The target is the bacterial toxin MazF.

Target sequence: MSSPERGEVWLVDLGYVAKVRPCLVISIPALNQDRALATLIPHTTSLRGSRFEVQIKIKFLREGAFDVQNVITIPHTKLLRKLGSLTSEANGRS

Starting minibinder: MSDEELFEEVKRELRKALEEAKRKGASRAEIDRIIEAFMAKGRSLPPRKSQIYMDAIYTVLIQMA

The predicted pose of the binder on its target:
Amino acid sequence: MSSPERGEVWLVDLGYVAKVRPCLVISIPALNQDRALATLIPHTTSLRGSRFEVQIKIKFLREGAFDVQNVITIPHTKLLRKLGSLTSEANGRS
Amino acid sequence: MSDEELFEEVKRELRKALEEAKRKGASRAEIDRIIEAFMAKGRSLPPRKSQIYMDAIYTVLIQMA
């Protein structure tokens, strides 16, 4: 598996009981000598109205927010499928 | 400086740095170096301030990505 890049959004296995969520990669790509880990921010559609729930409209996600208080670091093997990249979508929003 | 003021200041400073870099035609690698420098600074702070600092960085990354 190629190393995830900052700005990519992946479908991620977050652990127990089928908790699979889109997550934004905020880490830079791992090199061969690095551990195969990614640091992620999960997307949620269940908004509490927190200022830390950062909303962005993007075509490959349901309406929702990235919860910046919920930062996780997990193995690359938990990243299931790339959904897209915020860098290309955010830059093209006009 | 209050937590709210720190949060807003970090967002403002990172936005400014990234906008200036993009205006100058910075490469992806140069942009990443700027972001990593902000993260390193945030990580050097005591835990509560560090969390506020990092929250601001991540907010900007989402909003400007």

Every structure here is computed, and every effect on binding is a prediction rather than a measurement.

We begin with R28->M/Q51->Y/A65->K. In the starting binder, R28 grazes the target's E5 and R6, Q51 grazes its Q69, and A65 rests on its L86. With these replacements installed, the design is predicted to prove an equivalent binder, so the start remains our template, the best design so far. The pose changes: Y51 now lies against target L11, P22, L61, R62 and L83, while M28 and K65 find no lasting partner. The tyrosine may favor this other patch, with no net gain.

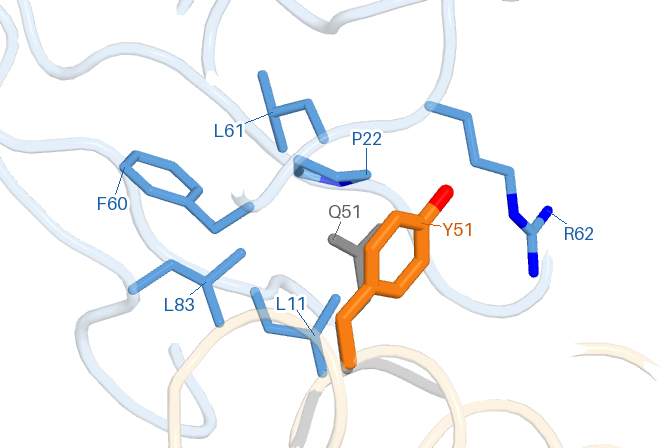
Q51->Y near target L11, P22, L61, R62 and L83, with the old binder laid onto the new pose, the old side chain gray, the new one orange and target residues blue. Only one of the repeated predictions is pictured each time, with dashes for its possible hydrogen bonds; the discussion ignores those that don't recur across predictions.

Next comes D32->N/M39->K/D55->Y/L61->H. Binder D32 forms a salt bridge with target R6 and touches I28, and binder D55 sits against target F52. Binder M39 and L61 both brush R6, with M39 also near target I26. The set is likely a setback for predicted binding. No reliable pose emerges, so there are no new contacts to read, but removing an acid and adding a lysine near the target's arginine may be electrostatically costly.

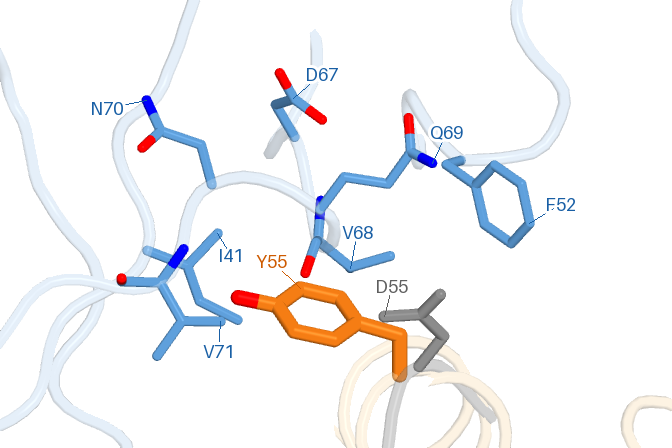
D55->Y, overlaid on the earlier pose, beside target F52, V68 and Q69.

Round three is D32->N/M39->Q/T59->V, changing the same acid and methionine along with binder T59, which lies on target V54. The predicted effect on binding is unfavorable. The binder cannot be placed with confidence. Asparagine has roughly the shape of aspartate without its charge, so the lost pairing with target R6 is one suspect.

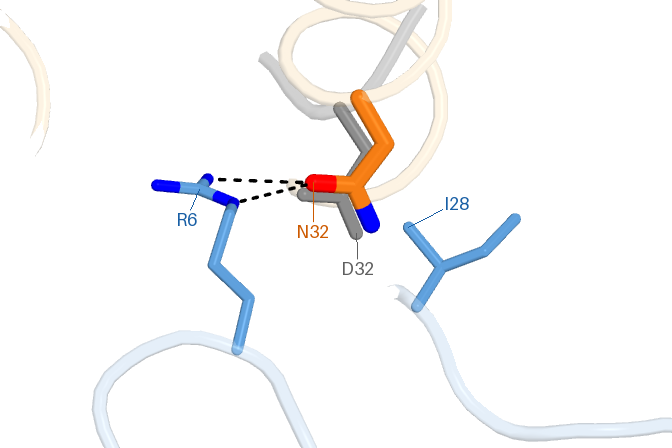
D32->N beside target R6 and I28.

Now take E4->P/I62->T/A65->F. Binder E4 pairs with target R51, I62 nestles among target L24, V54, I56 and F66, and A65 meets target L86. With these in place, we expect an inferior binder. Its position is uncertain. Threonine would put a hydroxyl in a greasy pocket, and proline would give up a salt bridge; either could hurt.

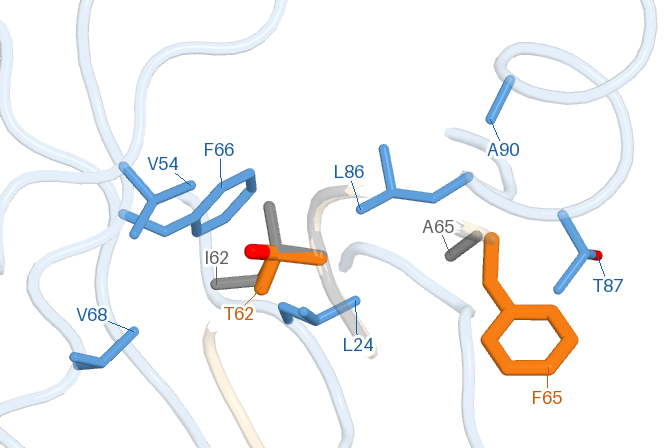
I62->T/A65->F, overlaid on the earlier pose, with target L24, V54, F66 and L86.

Y58->L/L61->R/A65->S reaches the middle of the binder's third helix, where Y58 contacts target I26, I41, V68 and V71. Binder L61 and A65 lie by target R6 and L86, respectively. The prediction makes this a likely setback. No dependable complex results. Leucine may cover the patch less well than an aromatic ring, and the new arginine could repel target R6.

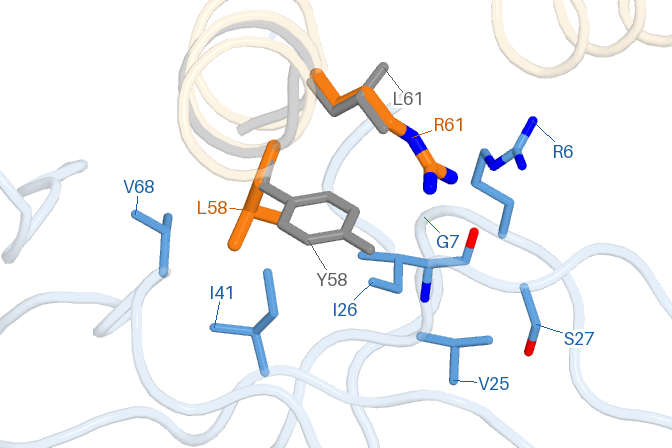
Y58->L/L61->R, superimposed on the earlier pose, with target R6, I26, I41 and V68.

Round six brings D32->F/Y58->R/Q63->D/A65->E. Binder Q63 leans on target V54, while the other positions supply the contacts we have seen with target R6, the patch around I41, and L86. The computed effect is unfavorable for binding. The pose is unresolved, plausibly because charged side chains would now face hydrophobic surface while a salt bridge disappears.

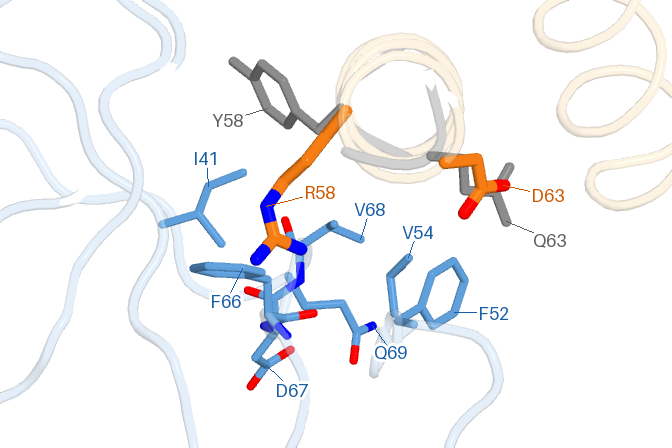
Y58->R/Q63->D, overlaid on the earlier pose, with target I41, F52, V54 and V68.

In R23->K/E36->Q/Q63->S, binder R23 has no regular partner, E36 makes another salt bridge to target R6, and Q63 touches target V54. With the replacements installed, the binder is predicted to prove inferior. It finds no convincing placement. Since the lysine is a conservative change away from the interface, the neutralized acid and the shortened side chain at 63 seem likelier causes.

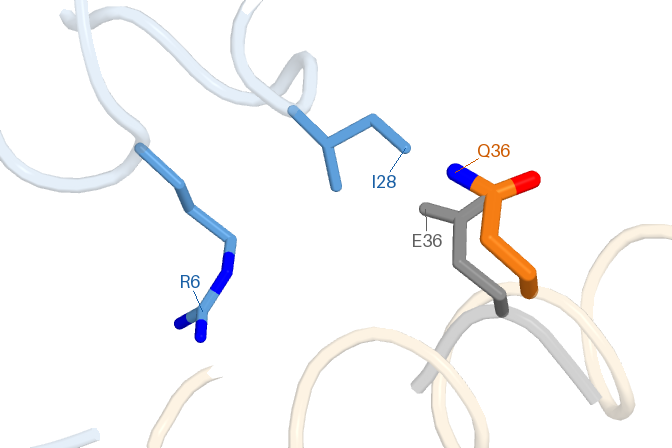
E36->Q beside target R6 and I28.

Consider F7->L/D32->F/E36->R/I62->V. Binder F7 rests on target F52, both acids hold target R6, and I62 occupies the pocket by target F66. This combination is likely a setback in modelled binding. We get no trustworthy pose, but target R6 would lose both acidic partners and face a positive charge, which could overwhelm whatever the milder replacements do.

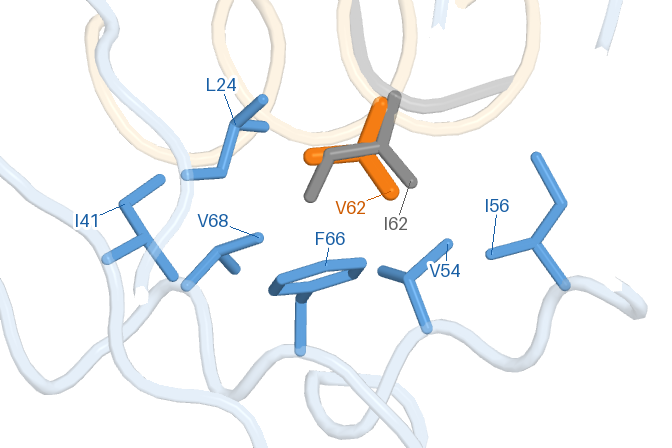
I62->V, superimposed on the earlier pose, among target L24, V54, I56 and F66.

Round nine introduces aromatic rings with R28->W/M39->Y/I62->Y. Binder R28 and M39 only skim the region around target R6, whereas I62 sits in its hydrophobic pocket. The expected effect on binding is unfavorable. The complex is poorly defined. A tyrosine may be too large for that pocket, although the other rings could also interfere.

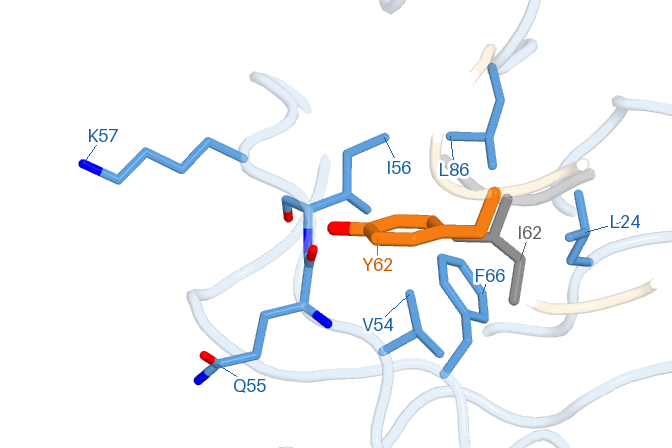
I62->Y, overlaid on the earlier pose, among target L24, V54, I56 and F66.

We move to R28->N/D32->S/M39->Q/M64->Y. Binder R28, D32 and M39 all lie near target R6, with D32 making the salt bridge, and binder M64 has no steady partner. With this set installed, the prediction is an inferior binder. No clear pose accompanies it. The loss of D32 is a recurring suspect, though it has never changed alone.

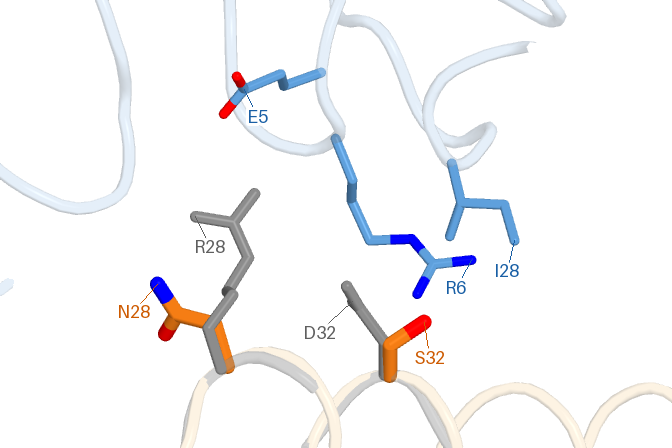
D32->S/R28->N, overlaid on the earlier pose, with target E5, R6 and I28.

D55->V/I57->L/I62->P falls entirely within the binder's third helix. D55 touches target F52, I57 makes no lasting contact, and I62 fills the pocket by target F66. Predicted binding likely suffers a setback. The binder has no assured placement. Proline lacks the backbone hydrogen that a helix uses for bonding, so it may distort the segment facing the pocket.

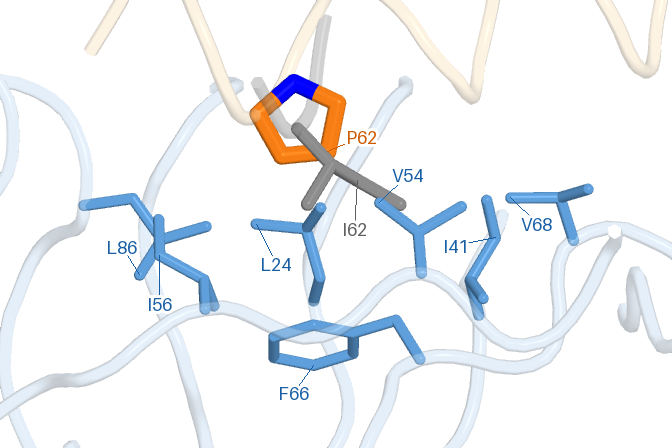
I62->P, superimposed on the earlier pose, among target L24, V54, I56 and F66.

Round twelve stays on that helix with D55->Y/T59->I/I62->V. The old residues contact target F52, target V54, and the pocket of L24, V54, I56 and F66, respectively. The predicted effect is favorable for binding, and this design becomes the template. Y55 keeps target F52 and adds Q69, while I59 spans target F52, V54 and V68. V62 stays in the pocket but no longer reaches L24. Elsewhere, binder L61 settles on target I26, and A65 leaves target L86.

Larger, less polar side chains at 55 and 59 probably cover this hydrophobic face better, though the replacements share the credit. Notice that Y55 and V62 both appeared in losing sets: a poor combination does not condemn each member.

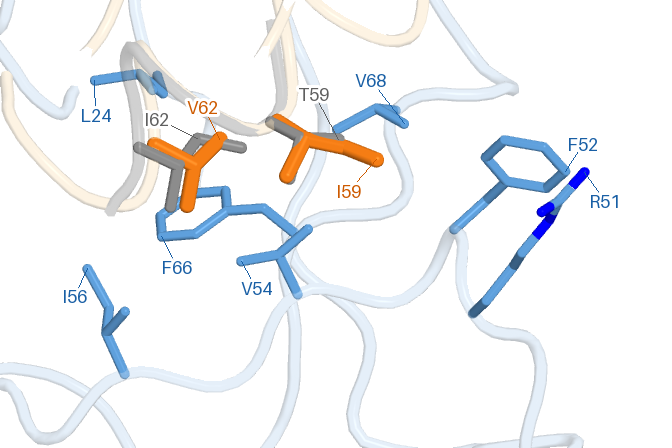
I62->V/T59->I against target F52, V54, I56, F66 and V68.

From there we try D32->R/Y58->A/I59->E. Binder D32 pairs with target R6, Y58 covers the patch around target I41, and I59 lies across target F52, V54 and V68. With these installed, the binder is predicted to prove far inferior. No credible pose remains. Each change has a plausible cost: charge repulsion at 32, a gap at 58, and an acid against nonpolar surface at 59.

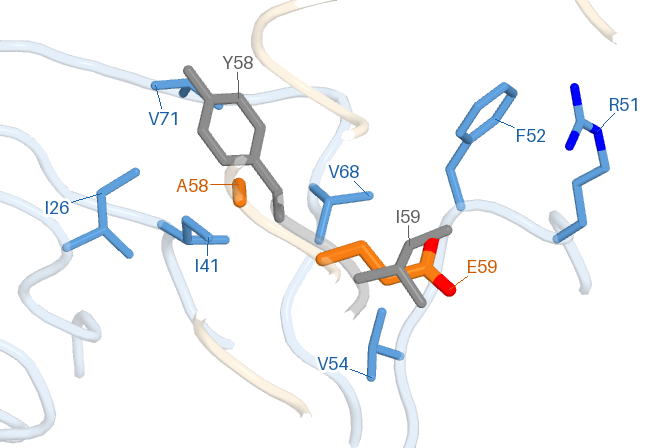
Y58->A/I59->E with target I26, I41, F52, V54 and V68.

Next is R28->Q/Q63->L/A65->L. In the current template, binder R28 makes a salt bridge with target E5 and a hydrogen bond to the backbone of target R6. Q63 touches target V54, and A65 shares a backbone hydrogen bond with target T87. This is likely a large improvement in predicted binding, and we carry it forward as the template. L63 keeps target V54, and L65 now lies against target R6 and G7. Q28 has no steady partner, and binder I59 loses target F52. The leucines may bury enough nonpolar surface to outweigh those losses, but we cannot separate their contributions.

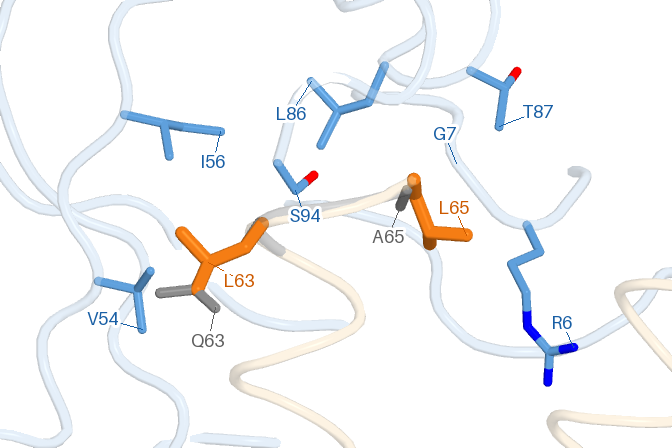
A65->L/Q63->L with target R6, G7, V54 and T87.

Round fifteen is F7->K/M39->W/Y58->I/L65->S. Here binder F7 contacts target R51 and F52, M39 skims target R6 and I26, Y58 covers its usual patch, and L65 meets target R6 and G7. The computed effect on binding is strongly unfavorable. The binder cannot be reliably positioned. Losing the ring at 58 and the leucine at 65 probably strips away packing, and lysine would sit near the positive target R51.

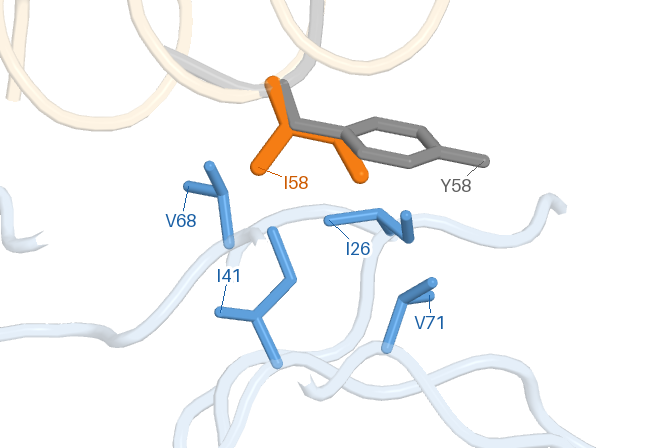
Y58->I, overlaid on the earlier pose, with target I26, I41, V68 and V71.

L6->V/E9->L/Q28->R/I52->L changes binder residues that make no persistent contact with the target. With the set installed, the design is predicted to prove a superior binder, and it becomes the template. The restored R28 hydrogen bonds to the backbone of target R6, and L52 reaches target F52, while binder F7 loses target R51. V6 and L9 remain off the interface. The new contacts may explain the gain, although effects on the binder's own helices are possible. It also suggests that removing R28 was not what helped earlier.

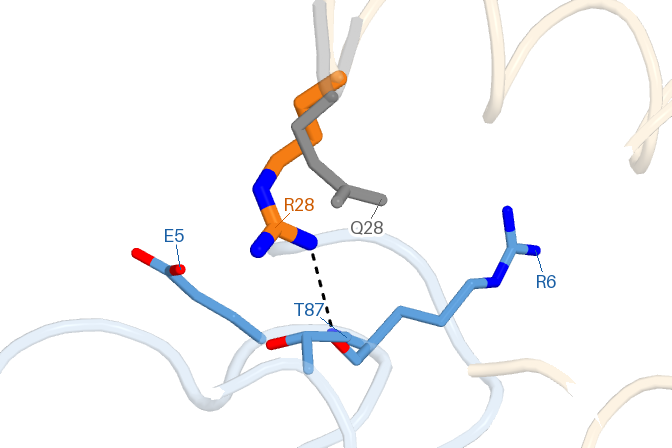
Q28->R near target E5, R6 and T87.

Now comes A17->I/E36->Q/Y55->R. Binder A17 has no target partner, E36 pairs with target R6, and Y55 lies on target F52, V68 and Q69. This is likely a major setback for predicted binding. I17 stays out of contact, Q36 touches target I28 but loses the salt bridge, and R55 keeps the tyrosine's neighbors. Binder R28 now has its positive charge close to target R6. The acid may have been offsetting that repulsion, and arginine at 55 may suit the largely nonpolar site less well than a ring.

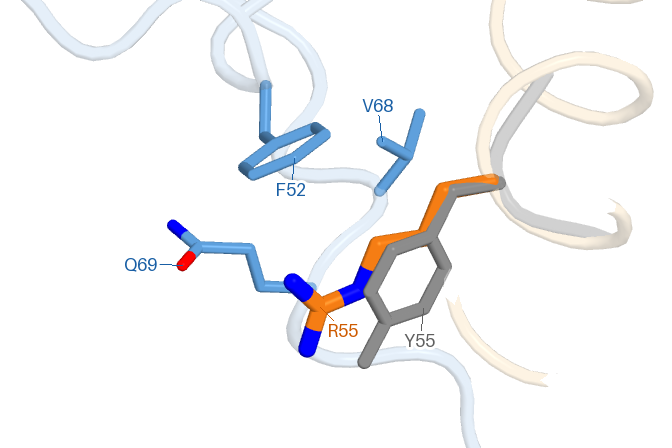
Y55->R against target F52, V68 and Q69.

Round eighteen tests Y55->A/Y58->V/M64->L/L65->A. The binder's tyrosines cover the target from F52 across V68 to I26, and M64 is unengaged. L65 touches target R6 and G7, with a backbone hydrogen bond to target R93. The expected effect is strongly unfavorable for binding. A55 loses target Q69, V58 loses target V71, L64 only brushes target A90, and A65 trades the leucine's partners for target L86. Binder E36 and M39 pick up target I28 and I26, respectively, but binder L61 and L63 let go of target I26 and V54. Smaller side chains seem to loosen packing along the third helix.

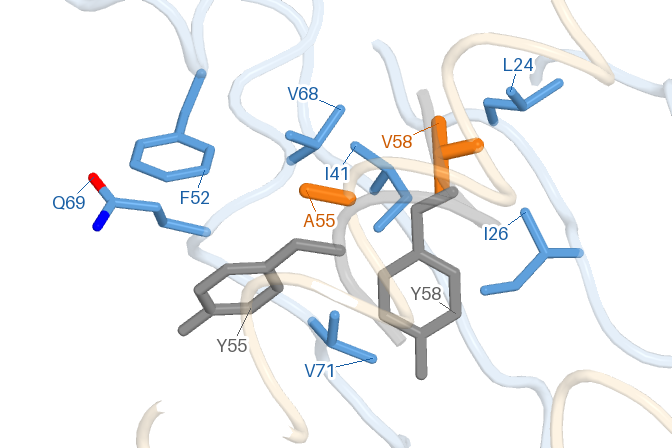
Y58->V/Y55->A with target I26, I41, F52, V68, Q69 and V71.

We turn to E36->D/Y58->N/L65->I. Binder E36 pairs with target R6; Y58 contacts target I26, I41, V68 and V71; and L65 engages target R6, G7 and R93. With these installed, we expect an inferior binder, so the template stands. D36 retains the salt bridge. N58 keeps target I41 and V68 and hydrogen bonds to the V68 backbone, but loses I26 and V71. I65 keeps target R6 and G7 and adds L86, without the bond to R93. The new hydrogen bond may be too little compensation for the missing ring.

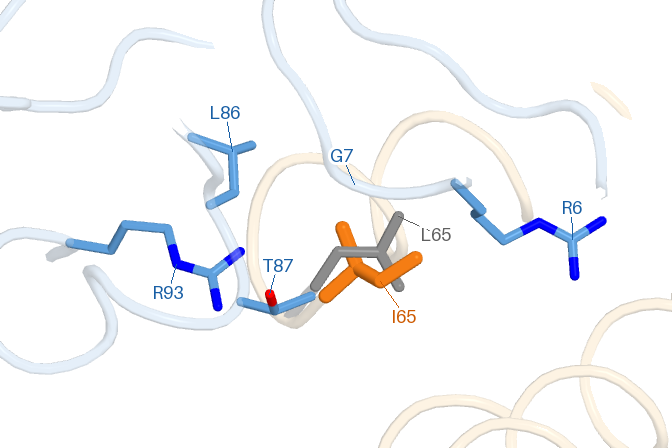
L65->I near target R6, G7, L86 and R93.

The best design overall is the one from round sixteen, which is predicted to bind far better than the start. It carries L6->V/E9->L/I52->L/D55->Y/T59->I/I62->V/Q63->L/A65->L, with position 28 back at its original arginine.

Final sequence: MSDEEVFELVKRELRKALEEAKRKGASRAEIDRIIEAFMAKGRSLPPRKSQLYMYAIYIVLVLML

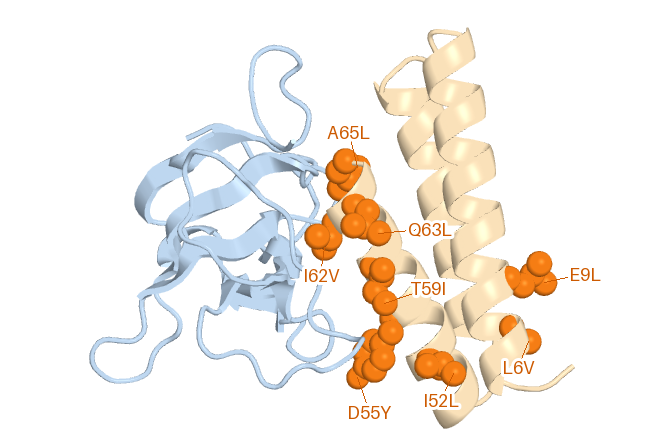
The whole final complex, with the target pale blue, the binder pale orange and the side chains that differ from the start as orange spheres.

So what does MazF want from a binder? Since the replacements always come in groups, the lessons for single positions are inferences. The predictions favor a broad hydrophobic face on the third helix: tyrosine at 58 over target I26, I41, V68 and V71, and tyrosine at 55 over target F52, V68 and Q69. Around them they favor aliphatic side chains, with binder L52 on target F52, I59 and L63 on target V54, L61 on target I26, and a compact valine at 62 by target I56 and F66. A terminal leucine extends that face to target R6 and G7.

The predictions also favor keeping binder D32 and E36 as acidic partners for target R6, with binder I35 against that residue and R28 bonded to its backbone. On the first helix, the best design retains E4 opposite target R51 and F7 on target F52. The predictions disfavor combinations that neutralize or reverse the acids around R6, replace binder Y58 or M39, put new charges on the hydrophobic face, or give position 62 a polar, bulky or helix-breaking residue.